Designing an antibody against a BON domain-containing protein

A tyrosine on a helix, just past a short loop of aspartate, proline and glycine, is the landmark of this site on a BON domain-containing protein from Actinomycetota. The binder is an antibody Fv with a heavy chain (HC) and a light chain (LC), each numbered sequentially. Every structure and binding effect here comes from calculation, not experiment.

Target: MSDMANTAIDDRASAERVREHADELRAAAHEIGVTDVRLLDNGVVVVHSDDPGYRHVIALVGRARDIVGSYVHVITDDVPAAVGAPPL

Starting design: VH: EVQLVESGGGLVQPGGSLRLSCAASGFTSDKYDDHWVRQAPGKGLEWVASISSDGGYTSYADSVKGRFTISADTSKNTAYLQMNSLRAEDTAVYYCARMDFDYDSDYYTFAFPYWGQGTLVTVSS VL: DIQMTQSPSSLSASVGDRVTITCRASQSVGDYGLAWYQQKPGKAPKLLIYSASRLQSGVPSRFSGSRSGTDFTLTISSLQPEDFATYYCQQFNSGLRWTFGQGTKVELK

Predicted starting complex, target first:
């Protein structure tokens, strides 16, 4: 655990770390206005957004970083990388 | 080779209007944000406005809100800044900048790796 | 909005010096939205560092970024003649608003 203390930037959160915070992440997503929160095996969070643009992705990255303690990558479900993500 | 080229700067009287353009070339991503950043003579950088590539989200600095409008024509890969009710304090070099969203990357950049060379707007009687 | 205060406002240094520039955020911010730029007179800014510590492609390794709490630091390990310029930090927040620090001018001593 402490061997990550020497990095100059947050490492990406593992899927296990993200899942430990699933309830808080779903609540944050709801407050921001995104739905259908999913998680890929590599720790990437997938959401559905009815709004055009990237503001919801950016907002959730910020909130998820505060919740999880490390960087959580977030994408929308309209990209190929999102295919097959099961519910968080 | 990617490039951003601003145009439309010039001399205008207070209360007047100008429209700036930012033509982009060589970019392959269809997911990006375009930004206007200005710099008054001898001063620092000031963010002005941003627009998402699909035109769906805009954001403005308080100093220009209600007077400036950012827009985009994605078919021309061009962003615009319509500046109305211009004031002396709007005198600056106006840069456009682009941030690409790469969903395949490990981290989003959230910074401006691409800049034009700027266009000068002078607001003077 | 988050304010970014740079220090010092200017400094004089010699080629070979270690230069440190600090940018302080008015409240707690994440690393993901913090960047550093170099600007030379008559030129557009050039991105040096993003995500507080990640080196932009093509930027020399003598540039580095770090964080301690709300203090973010740009370090030039051995100043070169081409490094005399003005440096800006930039913060991005979740409201899609961008804020630059006021700048630090690095001059030849």
């Amino acid at each position: 655990m402490s061997d990550m203390a020497n990095t100059a930037i947050d490492d990406r959160a593992s899927a296990e770390r993200v899942r430990e915070h699933a309830d808080e992440l779903r609540a944050a997503a709801h407050e921001i206005g995104v739905t259908d929160v999913r998680l890929l095996d590599n720790g990437v969070v997938v959401v559905h957004s009815d709004d055009p643009g990237y503001r919801h992705v950016i907002a959730l990255v910020g909130r998820a970083r505060d919740i999880v303690g490390s960087y959580v990558h977030v994408i929308t479900d309209d990209v190929p990388a999102a295919v097959g993500a099961p519910p968080l | 080779e990617v490039q951003l080229v601003e145009s439309g700067g010039g001399l205008v009287q207070p209360g007047g209007s100008l429209r700036l353009s930012c033509a982009a070339s060589g970019f392959t991503s269809d997911k990006y944000d375009d930004h206007w950043v200005r710099q008054a003579p001898g001063k620092g950088l000031e963010w002005v406005a941003s627009i998402s590539s699909d035109g769906g989200y805009t954001s403005y600095a308080d100093s220009v809100k209600g007077r400036f409008t950012i827009s985009a024509d994605t078919s021309k890969n061009t962003a615009y800044l319509q500046m109305n009710s211009l004031r002396a304090e709007d005198t600056a070099v106006y840069y456009c900048a682009r941030m690409d969203f790469d969903y395949d990357s490990d981290y989003y950049t959230f910074a401006f790796p691409y800049w034009g060379q700027g266009t000068l707007v002078t607001v003077s009687s | 909005d988050i304010q970014m205060t740079q220090s010092p406002s200017s400094l004089s240094a010699s080629v070979g010096d270690r230069v440190t520039i600090t940018c302080r955020a008015s409240q707690s911010v994440g690393d993901y939205g913090l960047a550093w730029y170099q600007q030379k007179p008559g030129k557009a800014p050039k991105l040096l560092i993003y995500s507080a510590s990640r080196l932009q492609s093509g930027v020399p390794s003598r540039f580095s970024g770090s964080r301690s709490g709300t203090d973010f630091t740009l370090t030039i390990s051995s100043l070169q003649p081409e490094d005399f310029a003005t440096y800006y930090c930039q913060q991005f927040n979740s409201g899609l608003r961008w804020t630059f620090g006021q700048g630090t001018k690095v001059e030849l001593k």

Each variant is compared with the reference, the best design so far.

1. HC Y57 rests against target R55, HC F101 lies on target Y54 and I58, and LC S94 grazes target A59. What follows from HC Y57->F, HC F101->S and LC S94->R together? Prediction: the variant binds far more weakly, and no reliable pose emerges. Removing the F101 ring from a hydrophobic patch is a plausible cause, but the edits cannot be separated.

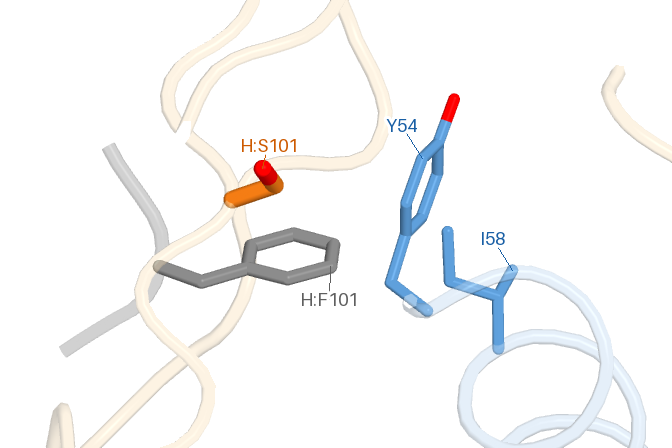
HC F101->S beside target Y54 and I58, with the old side chain gray, the new one orange and target residues blue. Throughout, dashed lines are the polar contacts of just the one model drawn; the text goes by what most predictions agree on, which may be fewer bonds.

2. HC D54 touches target P52 and hydrogen-bonds to the backbone of target G53, while HC M99 has no steady contact. How do HC D54->S and HC M99->L fare? Prediction: much tighter binding, making this the reference. HC S54 keeps P52 and hydrogen-bonds to target D51, HC Y57 gains target D51 and H56, and HC S59 bonds to target R55. A neutral hydroxyl probably suits the acidic D51 better than another carboxylate, though L99 may contribute without touching the target.

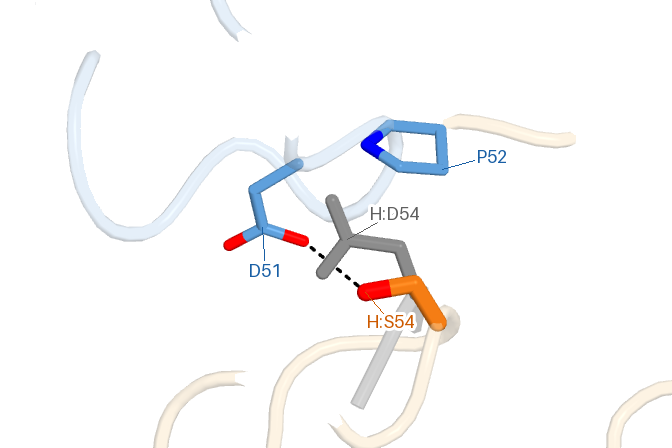
HC D54->S with target D51 and P52, the old binder laid onto the new pose.

3. LC N93, in CDR-L3, makes no lasting contact with the target. Does LC N93->D matter? Prediction: the edit is neutral and is not kept. The aspartate makes no lasting contact either, so its charge presumably has little to act on.

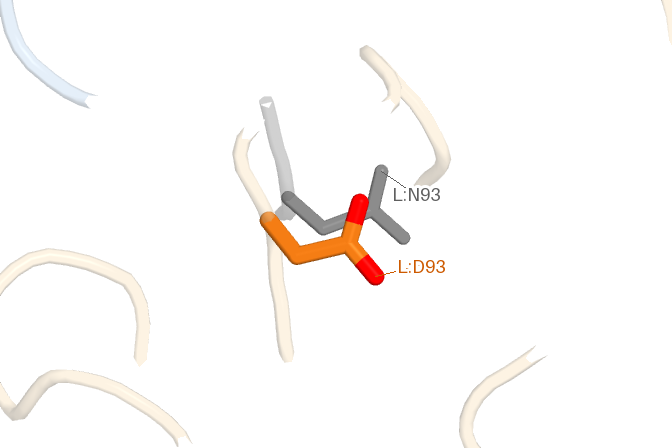
LC N93->D, with no target residue near enough to draw.

4. HC K31 lies against target Y54 and forms a salt bridge with target D78, whereas HC G56 has no steady partner. What do HC K31->D and HC G56->S do? Prediction: the pair is strongly deleterious. HC D31 still touches Y54 but loses the salt bridge, HC S56 finds no partner, and HC S54 lets go of target D51 and P52. The charge reversal may be responsible, though this variant does not isolate it.

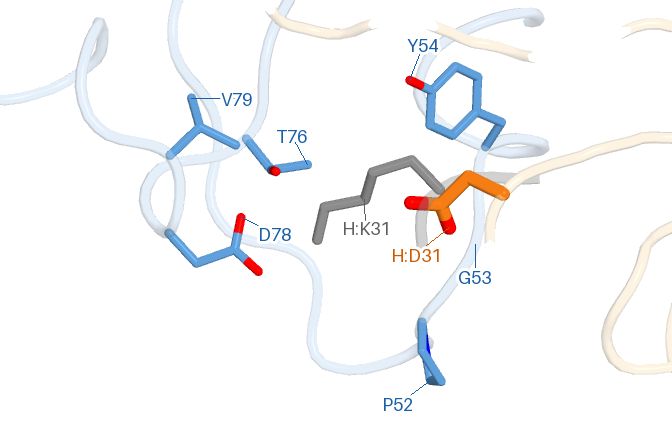
HC K31->D with target P52, G53, Y54, T76, D78 and V79.

5. HC F101 covers target Y54 and I58, HC S105 makes a backbone hydrogen bond with target H73, and LC F92 touches target I58. What of HC F101->W, HC S105->F and LC F92->I? Prediction: the calculation disfavors them. HC W101 leaves I58 and reaches target G53 and T76, HC F105 adds target A81, and LC I92 retains I58. Meanwhile HC S54 loses its bond to target D51, and HC Y103 loses target H73 and I75. The larger rings may be displacing their neighbors.

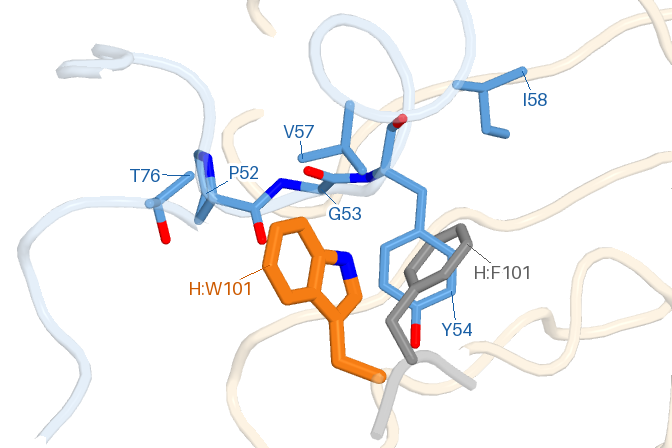
HC F101->W with target P52, G53, Y54, V57, I58 and T76.

6. The reference still has HC K31 on target Y54 and paired with target D78. What does HC K31->D do alone? Prediction: binding is much weaker. The aspartate holds no steady contact, and the links from HC Y57 to target D51 and H56 and from HC S59 to target R55 disappear. In this background, the lost salt bridge apparently goes uncompensated.

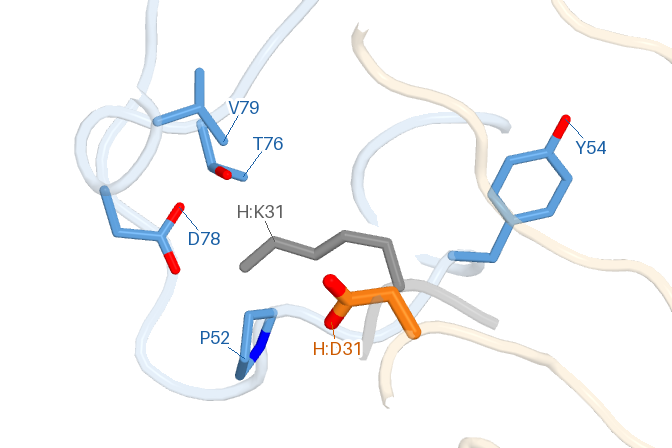
HC K31->D with target P52, Y54, T76, D78 and V79.

7. HC K31 has those same partners, LC F92 leans on target I58, and LC R97 has no steady contact. What happens when HC K31->D is joined by LC F92->I and LC R97->L? Prediction: the combination is beneficial, and all three edits enter the reference. HC D31 touches target Y54 despite sitting near the like charge of D78, LC I92 keeps I58, and LC L97 makes no steady contact. HC L99 now meets Y54, and HC F101 gives up I58 while gaining a backbone hydrogen bond with Y54. The LC edits seem to allow a fit that offsets the lost salt bridge, but neither can be credited alone.

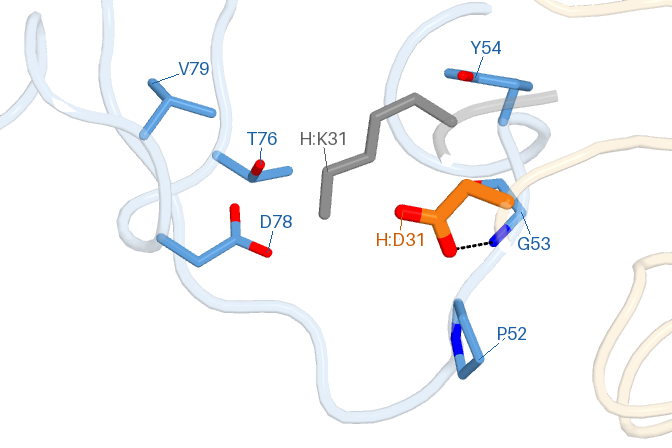
HC K31->D with target P52, G53, Y54, T76, D78 and V79.

8. HC Y107 now lacks a steady contact, LC S94 sits against target G62 and R63, and LC L96 against target R55, I58 and A59. How do HC Y107->I, LC S94->Y and LC L96->F perform? Prediction: they are heavily disfavored. The pose shifts, and although HC I107 reaches target D10 and Y71, LC Y94 loses its partners and LC F96 loses A59. HC L99 also leaves target Y54. Aromatic rings may be too bulky where CDR-L3 meets the helix.

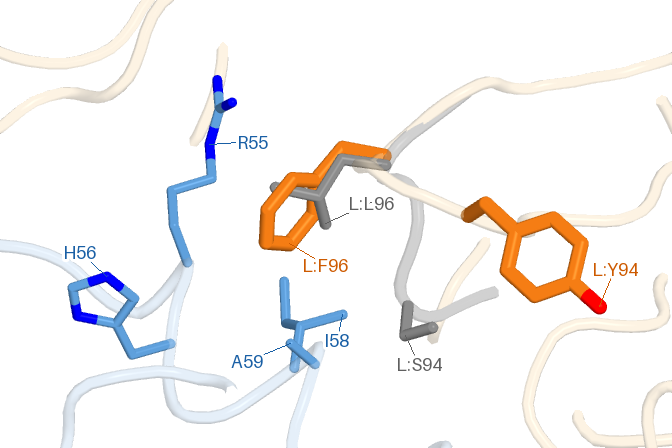
LC S94->Y and LC L96->F with target R55, H56, I58 and A59, the old binder laid onto the new pose.

9. HC L99 nestles against target Y54. What is the effect of HC L99->F? Prediction: far weaker binding. The phenylalanine still touches Y54, but the pose moves. HC D106 and Y107 gain polar contacts around target R12, while the hydrogen bonds from HC S54 to target D51 and from HC F101 to Y54 break. The space probably fits leucine better than a rigid ring.

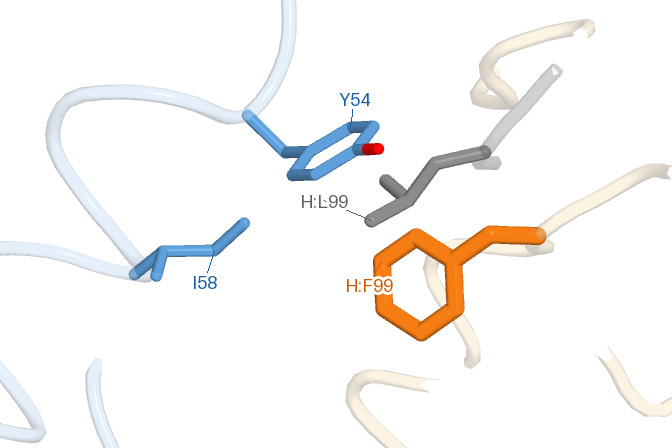
HC L99->F with target Y54 and I58.

10. HC Y57 lies along target R55. How does HC Y57->D compare? Prediction: it is deleterious by a wide margin. The aspartate does form a salt bridge with R55 and touches target G53, while HC D106 loses its backbone bond with target R12. The contacts do not clearly explain the size of the loss. Perhaps a broad ring serves this arginine better than a charge placed near the acidic target D51.

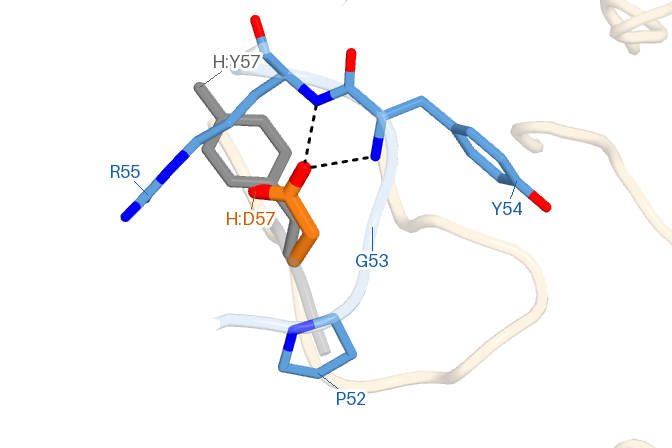
HC Y57->D with target P52, G53, Y54 and R55, the old binder laid onto the new pose.

11. HC Y32 brushes target G53 and Y54, HC L99 contacts Y54, and LC L96 covers target R55, I58 and A59. What comes of HC Y32->F, HC L99->V and LC L96->F? Prediction: the variant is strongly disfavored, and its pose is too uncertain to read contacts from. Both leucines sit against the helix, so their shapes may matter, but no single edit can be blamed.

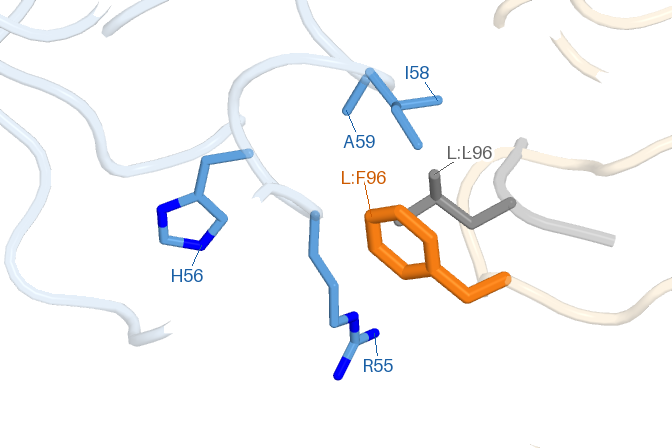
LC L96->F with target R55, H56, I58 and A59.

12. HC G56 only just reaches target D51. What does HC G56->S do by itself? Prediction: the variant binds more tightly and becomes the reference. The new serine hydrogen-bonds to D51, joining HC S54, which likely explains the gain. In variant 4 the same edit found no partner, so its value seems to depend on the surrounding fit.

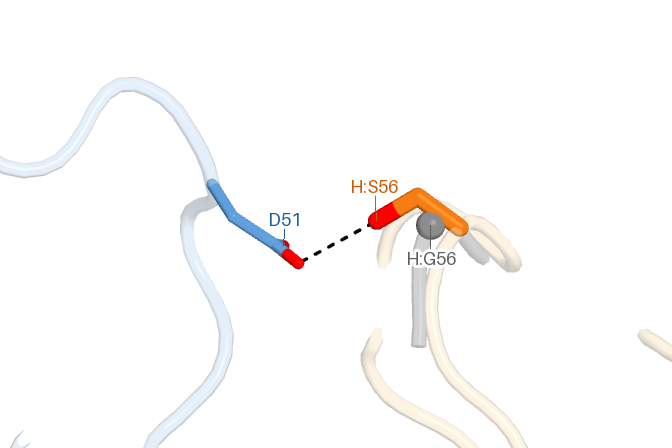
HC G56->S with target D51.

13. HC S53 makes glancing contact with target P52 and G53. How does HC S53->W fare? Prediction: the edit is severely deleterious. Tryptophan touches those residues no more firmly than serine, and HC D33 loses target G53, although HC Y103 gains target V79. The large ring probably crowds the binder's own loops without adding useful contact.

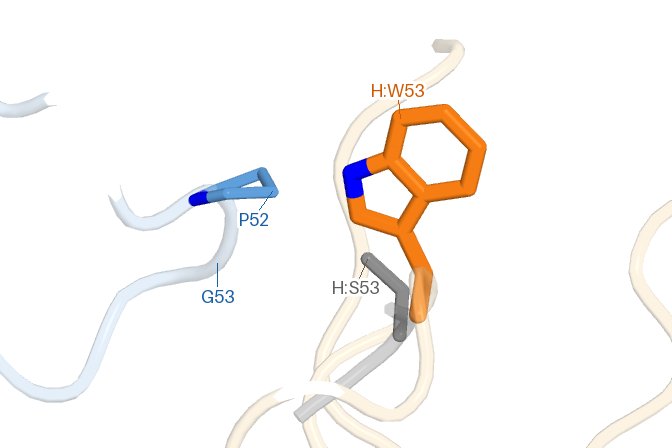
HC S53->W with target P52 and G53.

14. HC Y103 rests on target Y54, V57 and T76. What does removing its hydroxyl with HC Y103->F do? Prediction: binding weakens. The ring keeps Y54 and V57 but trades T76 for target V79. HC D33 loses target G53, and HC Y108 loses its hydrogen bond to target H73. The hydroxyl may help position the ring near the polar threonine.

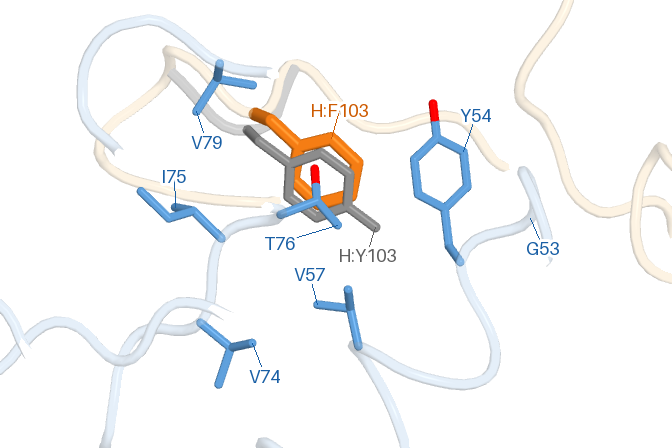
HC Y103->F with target G53, Y54, V57, V74, I75, T76 and V79.

15. HC Y32 skims target P52, G53 and Y54, HC D104 skims target V79 and P80, and LC S53 has no steady contact. What about HC Y32->S, HC D104->E and LC S53->T? Prediction: together they bind much more weakly. None of the new residues holds a contact, the pose shifts, and HC D31 loses P52 and Y54. HC Y32 may brace its loop, though the edits are not tested separately.

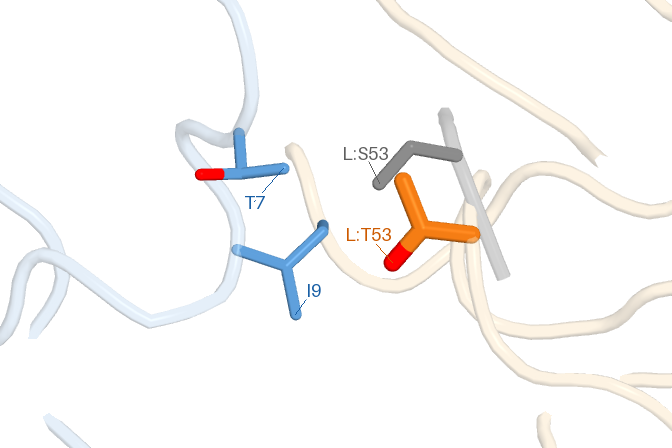
LC S53->T with target T7 and I9.

The best design is variant 12, which has a confidently modelled interface and is predicted to bind far more tightly than the start. It carries HC K31->D, D54->S, G56->S and M99->L, with LC F92->I and R97->L.

Final design: VH: EVQLVESGGGLVQPGGSLRLSCAASGFTSDDYDDHWVRQAPGKGLEWVASISSSGSYTSYADSVKGRFTISADTSKNTAYLQMNSLRAEDTAVYYCARLDFDYDSDYYTFAFPYWGQGTLVTVSS VL: DIQMTQSPSSLSASVGDRVTITCRASQSVGDYGLAWYQQKPGKAPKLLIYSASRLQSGVPSRFSGSRSGTDFTLTISSLQPEDFATYYCQQINSGLLWTFGQGTKVELK

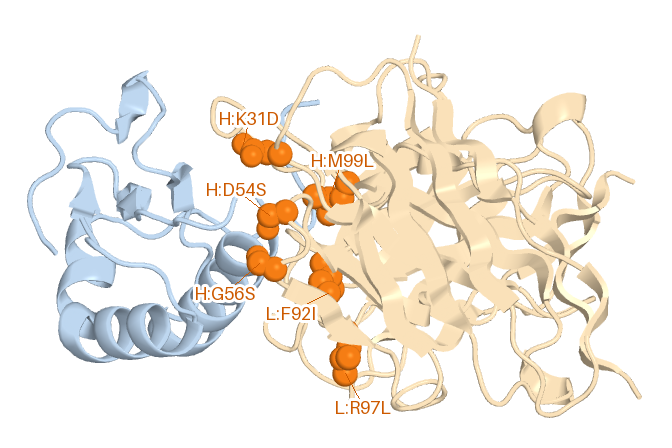
The whole final complex, with the target pale blue, the binder pale orange and side chains that differ from the start as orange spheres.

The predictions favor a binder that surrounds target Y54, here with HC D31, D33, L99, D100, F101 and Y103. Leucine is preferred to phenylalanine at HC 99, and tyrosine to phenylalanine at HC 103. Target D51 is best met by small hydroxyl side chains at HC 54 and 56, and target R55 by the ring of HC Y57. Hydrophobic side chains cover target I58, namely HC F110 and LC I92, L96 and W98, while HC Y108 holds target V57 and H73.

The calculations argue against bulky rings at HC 53 and 99, against aspartate at HC 57 and, less certainly, against larger residues at LC 94 and 96. They also disfavor giving up the salt bridge to target D78 on its own: aspartate at HC 31 is favored only in company with LC I92 and L97.